# A nanobody against 6-pyruvoyl tetrahydrobiopterin synthase

The target, 6-pyruvoyl tetrahydrobiopterin synthase: MAGFPAERIGYLTREQSFSACHRLHSVHLSDEENKQVYGKCNNPNGHGHNYKVEVTVRGKIDPITGMVMNLTELKRCIEEVIIIPLDHKNLDKDVPYFADVISTTENLAVYIWDNMVKMLPANKLYEIRIHETDKNIVMYRGE

The starting nanobody: DVQLQASGGGSVQAGGSLRLSCVASQNISGAIFVGWYRQVPGSQRERVALIQNGKTHYAGSVEGRFTISRDNAKNSIYLQMNNLKPEDSAVYYCRARFDRHYWGQGTQVTVSS

The two are predicted to dock like this:
């Protein structure tokens, strides 16, 4: 009888950049295998990227506030989870997670997802998208 | 090439303490990080404690009970384990990272109820 307003779902993306260096090296491979698999990225001196990270949250557009999520809070979470721990760091040498996990862009996306999902409201985090270069992009949705 | 020798494991009742030691064959002051790991049969090896850039990091399950330390003069890495629980039972491995990763042989810790 009485109609209910249609629920509206929105996606909110916040983008931040940071710079970090790393080396691609697997403890599960021999030195020769590492050179074959990673090529130039296995150089013992490492190499760096200017990463661009897009954090997307999904949810109802709150009918009272008009927001999917408070942007100030999303910015704070990104600063605490991504910028402060990773910017101007050697991922392998400065970040405890990457002491044991190879610092591929895929695993960086997993790291960021796992830490962002703990900071954000339940069921809000939709996607972590990382541009390693202008052409090399990794997306992760927690699966 | 670095050799690591872990020792100090044994059997202890719940609530007890053990101290693990890991002696390196050469200077560890230049290691990027040092750590202790543990493994229960059928599971992946998990990190228990790490010293990285002069800071210590612990697995949540042992924080407040375990303390990692190092003595560069003795080329040694230690893990003080207090208030031990049956779920701490595992083979413990020390690790040091330079350009390569070096692992000690395991030392068994068994905690009985």
């Amino acid at each position: 009888m009485a109609g209910f307003p249609a629920e509206r779902i929105g996606y909110l993306t916040r983008e931040q950049s940071f710079s970090a260096c790393h080396r691609l090296h697997s403890v599960h491979l021999s030195d020769e295998e590492n050179k074959q698999v990673y090529g130039k990225c296995n150089n013992p001196n490492g190499h760096g990227h200017n990463y661009k990270v897009e954090v997307t949250v999904r949810g109802k557009i709150d009918p009272i506030t008009g927001m999917v999520m408070n942007l100030t809070e999303l910015k704070r979470c990104i600063e605490e989870v991504i910028i402060i721990p990773l910017d101007h760091k050697n991922l392998d040498k400065d970040v405890p997670y990457f002491a044991d996990v190879i610092s591929t862009t895929e695993n960086l996306a997993v790291y960021i997802w796992d830490n962002m999902v703990k900071m954000l409201p339940a069921n809000k985090l939709y996607e972590i998208r990382i541009h390693e270069t202008d052409k090399n992009i990794v997306m992760y949705r927690g699966e | 090439d670095v050799q690591l020798q872990a020792s100090g494991g044994g059997s202890v009742q719940a609530g007890g303490s053990l101290r693990l030691s890991c002696v390196a064959s050469q200077n560890i002051s230049g290691a990027i990080f040092v750590g202790w790991y543990r493994q229960v049969p059928g599971s992946q090896r998990e990190r228990v404690a790490l010293i990285q850039n002069g800071k210590t990091h612990y697995a949540g399950s042992v924080e407040g009970r375990f303390t990692i330390s190092r003595d560069n003069a003795k080329n040694s890495i230690y893990l003080q384990m207090n208030n031990l629980k049956p779920e701490d039972s595992a083979v413990y491995y020390c690790r040091a990272r330079f350009d390569r990763h070096y692992w000690g042989q395991g030392t068994q810790v068994t905690v009985s109820s």

The site centres on a mostly helical stretch of the target, Asp92 to Asp100, where charged residues flank the small nonpolar surfaces of Pro96 and Ala99. Alongside runs a target loop carrying Arg23, His25 and Val27. The binder's CDR2 covers target Lys93, Asp94 and Pro96, while its framework Tyr37 and Arg47 join CDR3's Arg95 around target Asp100.

Numbering is sequential along each chain, with no antibody scheme, and all edits are in the binder. Every structure and change in binding here is a prediction, not a measurement.

## CDR2 and its neighbours along the helical stretch

Candidate 1 makes p.Leu50Arg and p.Gln52Asn. Leu50 rests on target Pro96; Gln52 lies against target Lys93 and Asp94, hydrogen bonding to the lysine's backbone. Computed binding goes down sharply, and no reliable pose emerges. Arginine may suit the nonpolar proline poorly, or the shorter amide may miss the backbone.

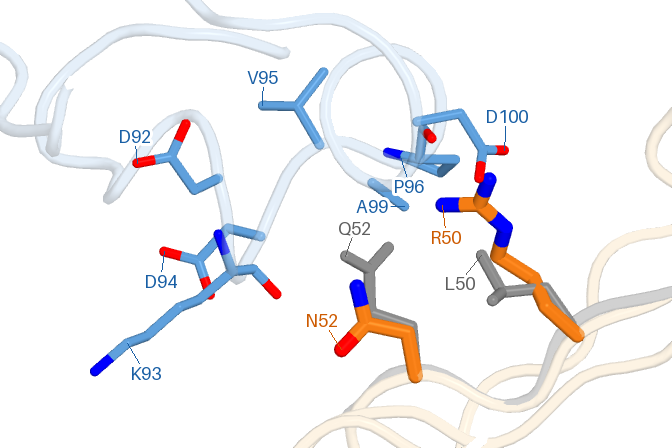
Edits p.Leu50Arg and p.Gln52Asn near target Lys93, Asp94 and Pro96, with old side chains gray, new ones orange and target residues blue. Each close-up shows one of several predicted models, with close polar atoms joined by dashes; the text goes by what most predictions agree on, which may be fewer bonds.

Candidate 2 combines p.Phe33Tyr, p.Asn53Leu and p.Arg100Lys. CDR1's Phe33 touches target Ala99, Asn53 hydrogen bonds to target Asp94 and the Lys93 backbone, and CDR3's Arg100 pairs with target Asp31. The set is predicted to impair binding. Tyr33 adds a hydrogen bond to the Ala99 backbone, but Leu53 merely leans on Asp94 and Lys100 has no steady partner. The polar losses probably outweigh the gain.

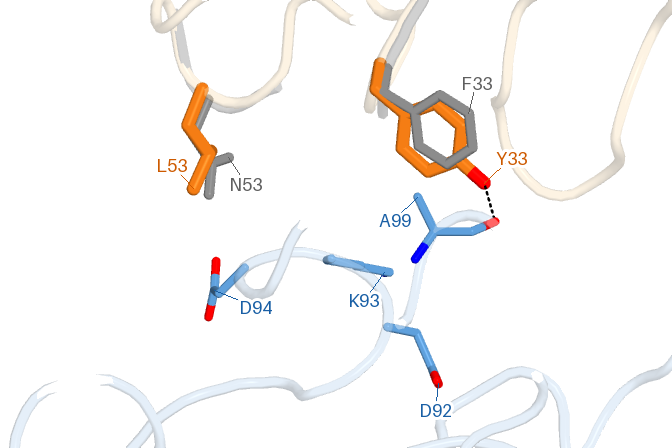
Edits p.Phe33Tyr and p.Asn53Leu with target Lys93, Asp94 and Ala99.

Candidate 3, p.Gln52Leu alone, replaces the amide that bonds to the target's Lys93 backbone. Computed binding goes down. Leucine touches target Lys93 and Ala99, while binder Ile32 loses its contact with Lys93. Nonpolar packing seems a poor substitute for glutamine beside this backbone.

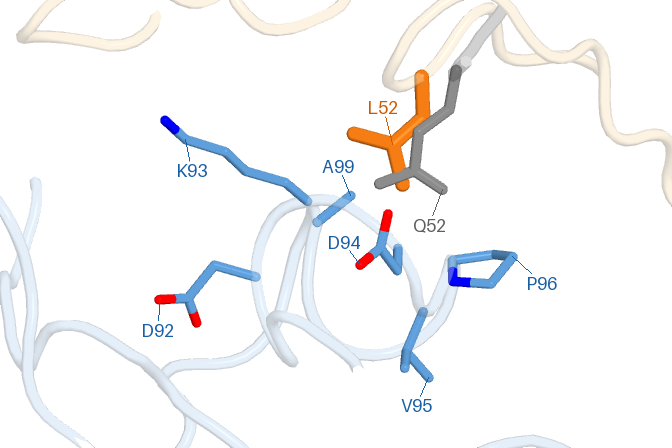
The p.Gln52Leu edit beside target Lys93 and Ala99.

Candidate 4 changes the same glutamine with p.Gln52Lys. This is predicted to impair binding severely, leaving no dependable pose. A positive charge beside target Lys93 is a plausible cause.

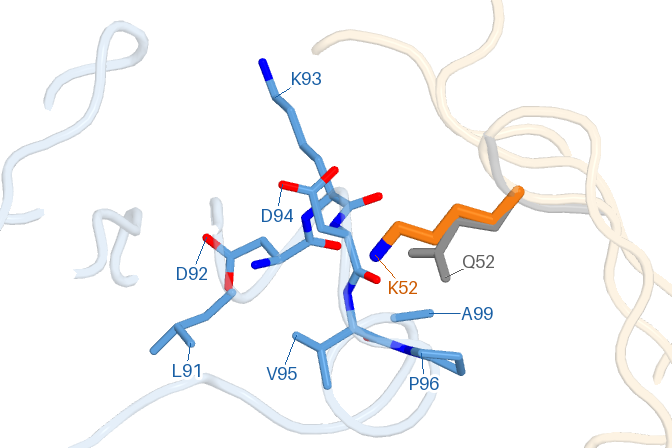
The p.Gln52Lys edit among target Asp92, Lys93 and Asp94.

Candidate 5 brings p.Phe33Ile, p.Leu50Met and p.Asn53Tyr to the residues facing target Ala99, Pro96 and Lys93–Asp94, respectively. Computed binding is essentially unchanged, and the edits are not kept. Ile33 still touches Ala99, Met50 spans Pro96 and Ala99, and Tyr53 trades hydrogen bonds for packing against Lys93. New hydrogen bonds, from binder Gln52 to the target backbone and from binder Asp99's backbone to target His25, may compensate.

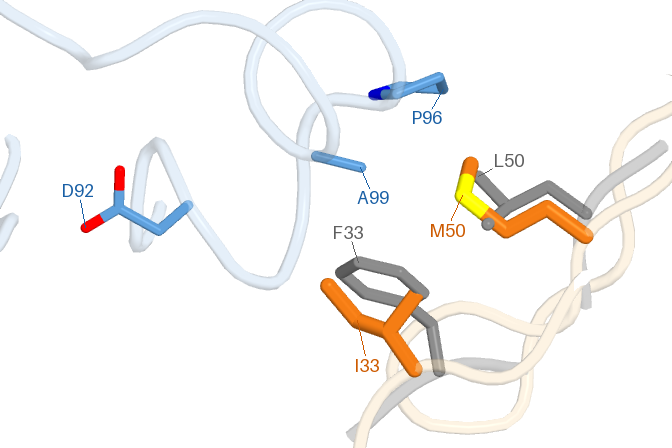
Edits p.Leu50Met and p.Phe33Ile with target Pro96 and Ala99.

Candidate 6 carries p.Ile32Val, p.Phe33Leu and p.Arg95Tyr. Ile32 and Phe33 touch target Lys93 and Ala99, respectively; Arg95 forms a salt bridge with target Asp100 and bonds to the Ala99 backbone. Computed binding goes down steeply, without a trustworthy pose. Tyrosine may fit badly where the flexible arginine lies, though the smaller CDR1 side chains could also contribute.

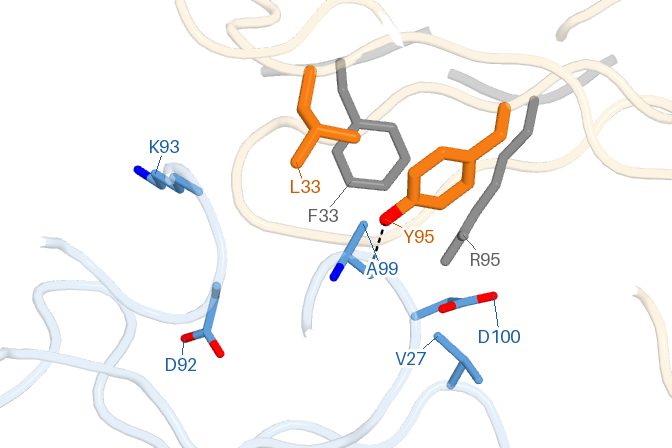
Edits p.Arg95Tyr and p.Phe33Leu near target Ala99 and Asp100.

Candidate 7 pairs p.Gln52Trp, at the contact with target Lys93 and Asp94, with p.Arg100Lys, at the salt bridge to target Asp31. The pair is predicted to impair binding greatly. The binder's placement is uncertain, but an indole may be too bulky so near the target backbone.

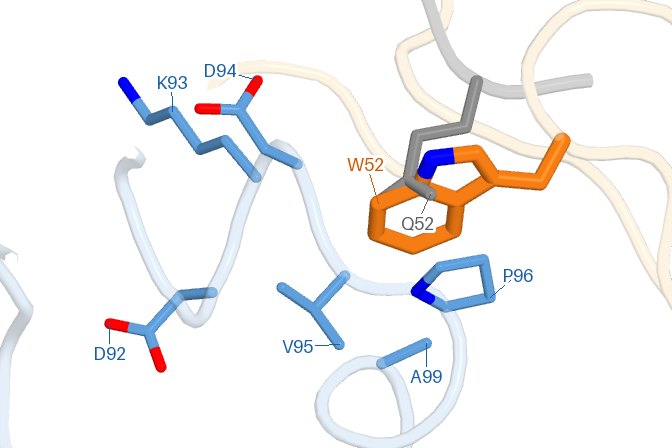
The p.Gln52Trp edit with target Lys93, Asp94 and Pro96.

Candidate 8 makes only p.His57Tyr, where histidine lies against target Pro96. Computed binding goes up, and this becomes the best design so far. Tyr57 keeps the proline contact, which binder Gln52 gains and binder Arg47 loses. Proline stacks well on electron-rich aromatic rings, which probably favors tyrosine.

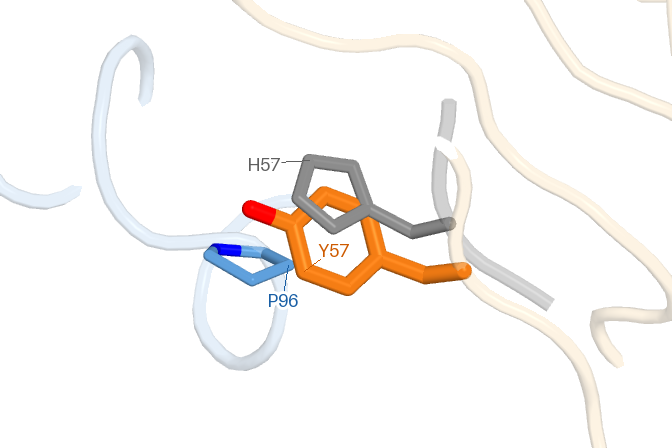
The p.His57Tyr edit beside target Pro96.

Candidate 9 adds p.Leu50Val, p.Asn53His and p.Tyr57Ile to that design. Leu50 and Tyr57 both touch target Pro96, and Asn53 bonds to target Asp94. Computed binding goes far down, with no convincing pose. The shorter, branched side chains may leave the proline poorly covered, although the histidine's effect cannot be separated.

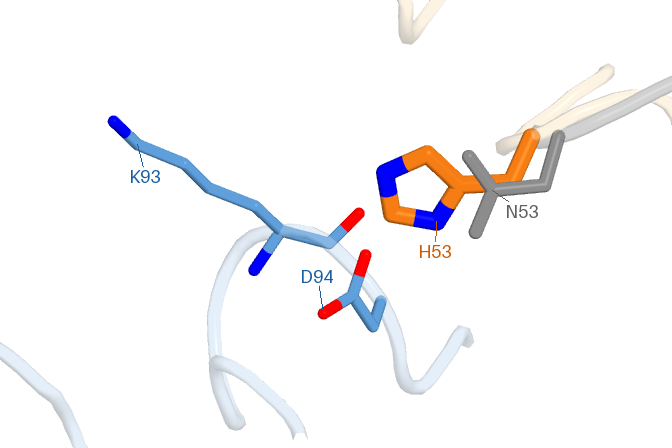
The p.Asn53His edit near target Lys93 and Asp94.

## CDR3 and the surface around target Pro96 and Ala99

Candidate 10 makes p.Arg95Leu and p.Arg100Asn. Arg95 holds target Asp100 and the Ala99 backbone, whereas binder Arg100 now lacks a steady partner. Together they are predicted to improve binding, and both are carried forward. Leu95 settles against target Val27, and Asn100 hydrogen bonds to target Asp31. These contacts, with small shifts in CDR2, apparently repay the lost salt bridge, but neither edit can be credited alone.

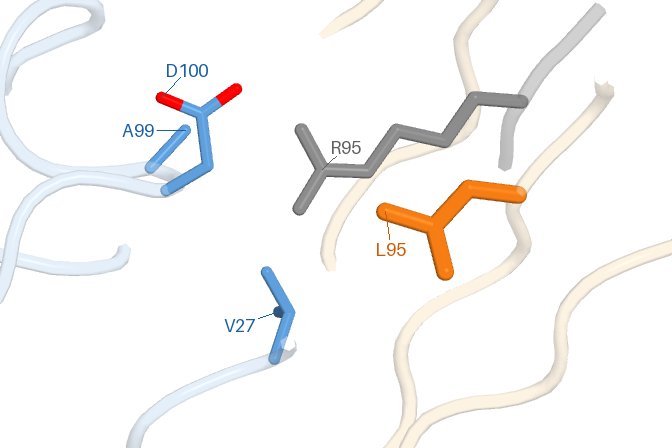
The p.Arg95Leu edit with target Val27, Ala99 and Asp100.

Candidate 11 combines p.Phe33Leu, p.Tyr57Ala and p.Asp99Ala. The two rings cover target Ala99 and Pro96; binder Asp99 touches target Pro44 and bonds through its backbone to target Arg23. Computed binding goes down heavily, and the pose is unresolved. Stripping the ring from the proline contact is a likely contributor.

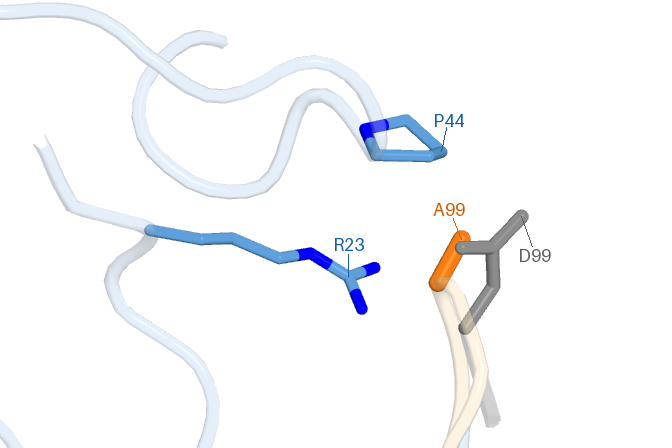
The p.Asp99Ala edit near target Arg23 and Pro44.

Candidate 12 tries p.Arg97Gln and p.His101Tyr. Arg97 rests on target His25, near the like charge of target Arg23, while His101 bonds to target His25 and the Val27 backbone. The edits are predicted to impair binding strongly, with no secure pose. Any relief of repulsion may be outweighed by disturbing the histidine's hydrogen bonds.

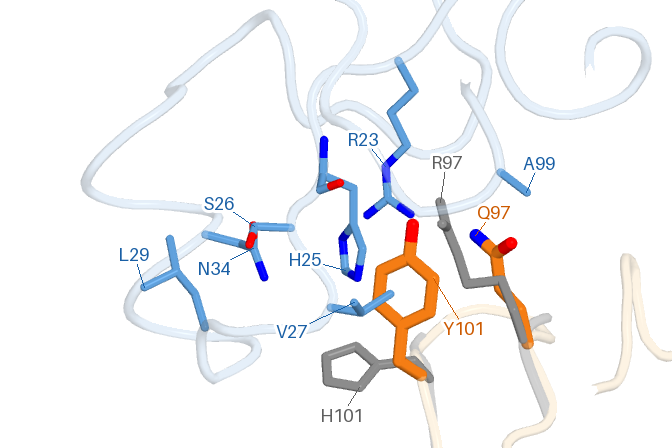
Edits p.Arg97Gln and p.His101Tyr with target Arg23, His25 and Val27.

Candidate 13 applies p.Phe33Leu, p.Leu50Trp and p.Tyr57Phe to the residues covering target Pro96 and Ala99. Computed binding goes down sharply. Without a reliable pose the cause is uncertain, though tryptophan could crowd the space that leucine fills.

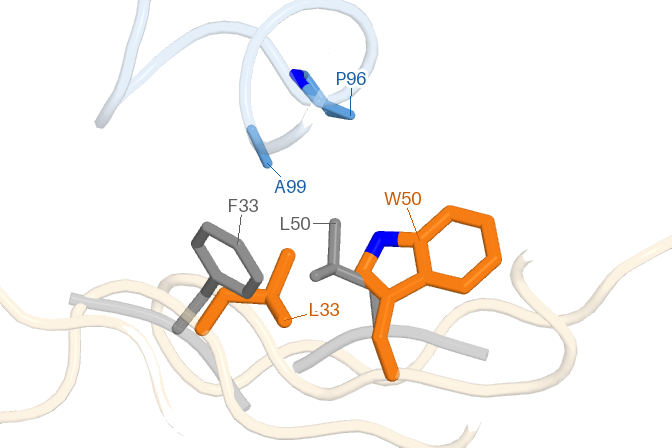
Edits p.Phe33Leu and p.Leu50Trp beside target Pro96 and Ala99.

Candidate 14 makes p.Phe33Asp, p.Thr56Ser and p.Leu95Arg. Phe33 touches target Ala99, Thr56 has no steady target contact, and Leu95 meets target Val27. Computed binding goes up, and all three enter the best design so far. Arg95 regains target Asp100 and the Ala99 backbone, and binder Arg97 bonds to the target's Asp92 backbone. These polar contacts may explain the gain. Asp33 only grazes Ala99 and Ser56 has no lasting partner, so their roles are unclear.

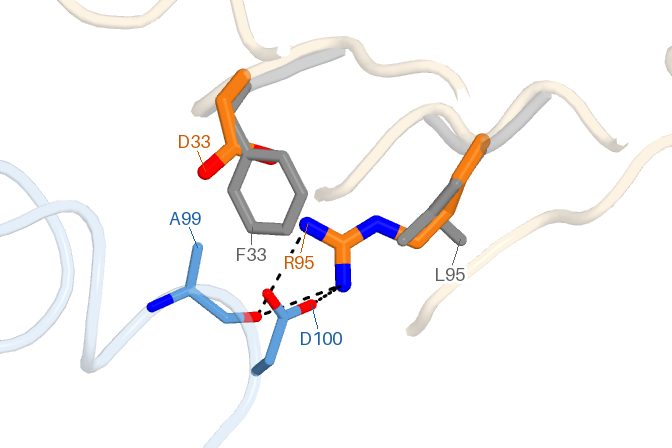
Edits p.Leu95Arg and p.Phe33Asp with target Ala99 and Asp100.

## CDR3 between target Asp100 and the Arg23 loop

Candidate 15 carries p.Asn53Trp, p.Arg95Met and p.Asn100Gln. Asn53 bonds to target Asp94 and the Lys93 backbone, Arg95 pairs with target Asp100, and Asn100 brushes target His25 and Val27. The set is predicted to impair binding severely. Trp53 preserves the hydrogen bonds, but Met95 finds no steady contact, Gln100 only skims target Asp31, and binder Asp99 loses its salt bridge to target Arg23. The lost charge pairing is the likeliest cause.

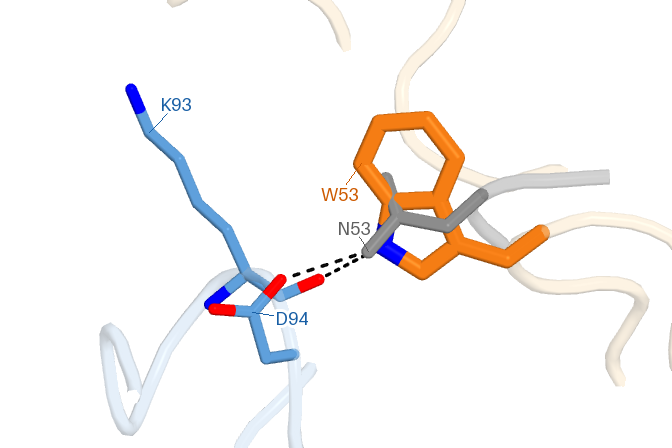
The p.Asn53Trp edit beside target Lys93 and Asp94.

Candidate 16, p.Arg95Asn with p.Asn100Ala, alters the same bridge to target Asp100 and the same light loop contact. Computed binding goes down steeply, and no clear pose results. Asparagine probably offers neither arginine's reach and charge nor leucine's nonpolar packing.

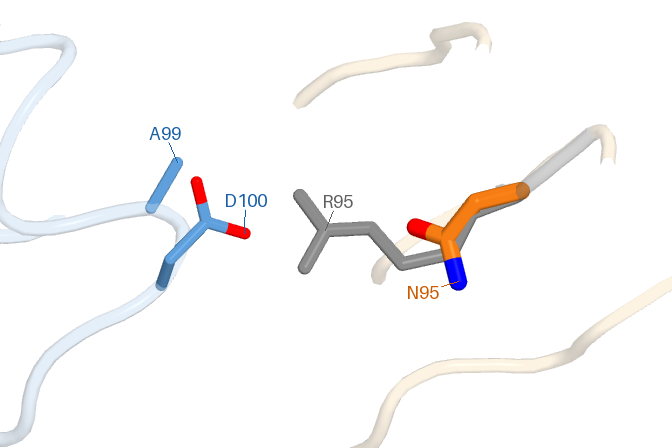
The p.Arg95Asn edit near target Ala99 and Asp100.

Candidate 17 makes p.Asp99Phe and p.Asn100Tyr, where the aspartate pairs with target Arg23 and the asparagine skirts target His25 and Val27. These edits are predicted to impair binding greatly, leaving the placement uncertain. The salt bridge cannot survive, and the rings may crowd the loop.

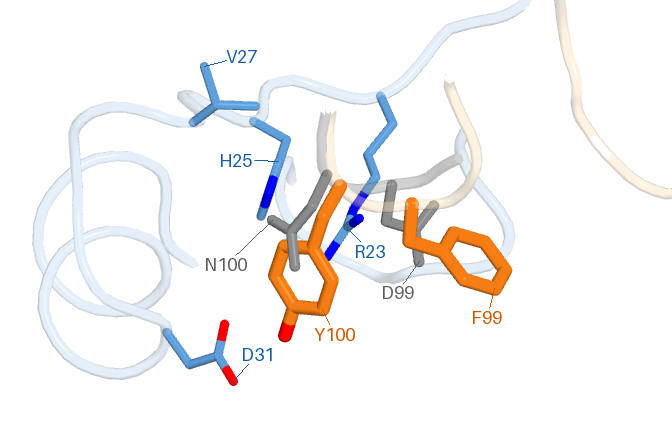
Edits p.Asp99Phe and p.Asn100Tyr with target Arg23, His25 and Val27.

Candidate 18 combines p.Arg97Trp and p.His101Leu. Arg97 bonds to the target's Asp92 backbone and touches its Ala99; His101 lies on target Val27. Computed binding goes far down, without a dependable pose. Both replacements may be poor shapes for these spaces, and the backbone bond is probably lost.

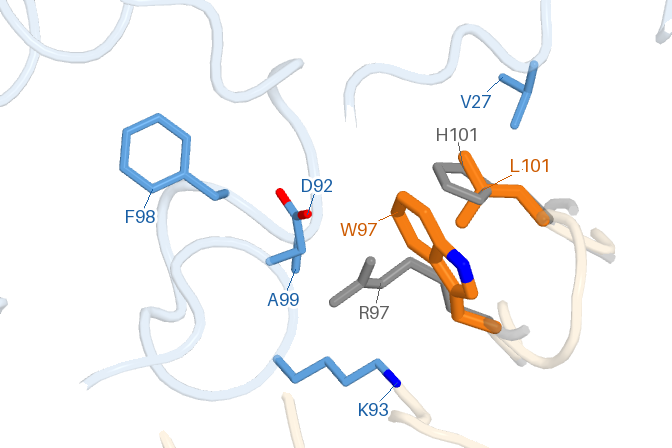
Edits p.Arg97Trp and p.His101Leu near target Val27, Asp92 and Ala99.

## The whole interface

The best design overall is candidate 14: DVQLQASGGGSVQAGGSLRLSCVASQNISGAIDVGWYRQVPGSQRERVALIQNGKSYYAGSVEGRFTISRDNAKNSIYLQMNNLKPEDSAVYYCRARFDNHYWGQGTQVTVSS

It differs from the start by p.Phe33Asp, p.Thr56Ser, p.His57Tyr and p.Arg100Asn. Its computed binding is far better, and its interface is modelled with confidence.

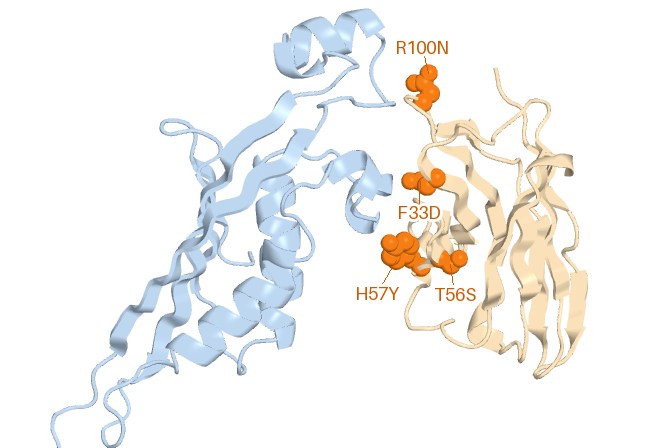
The final complex, with the target pale blue, the binder pale orange and side chains that differ from the start as orange spheres.

The predictions favor a binder that surrounds target Asp100 with Tyr37, Arg47 and Arg95, although the framework pair goes untested. Leucine is the only alternative at 95 to appear in an improved design. Target Pro96 is best covered by a medium-sized nonpolar residue at binder position 50 and tyrosine at 57, while target Lys93 and Asp94 suit the amides of Gln52 and Asn53, with binder Ile32 alongside. In CDR3, the favored arrangement has Arg97 at the target's Asp92 backbone, Asp99 opposite target Arg23 and His101 on target Val27. Binder position 33 need not be aromatic.

The predictions argue against replacing binder Gln52. More tentatively, since these edits come in groups, they disfavor charge or great bulk at binder position 50, losing the ring at 57, and large hydrophobic replacements across 97 to 101.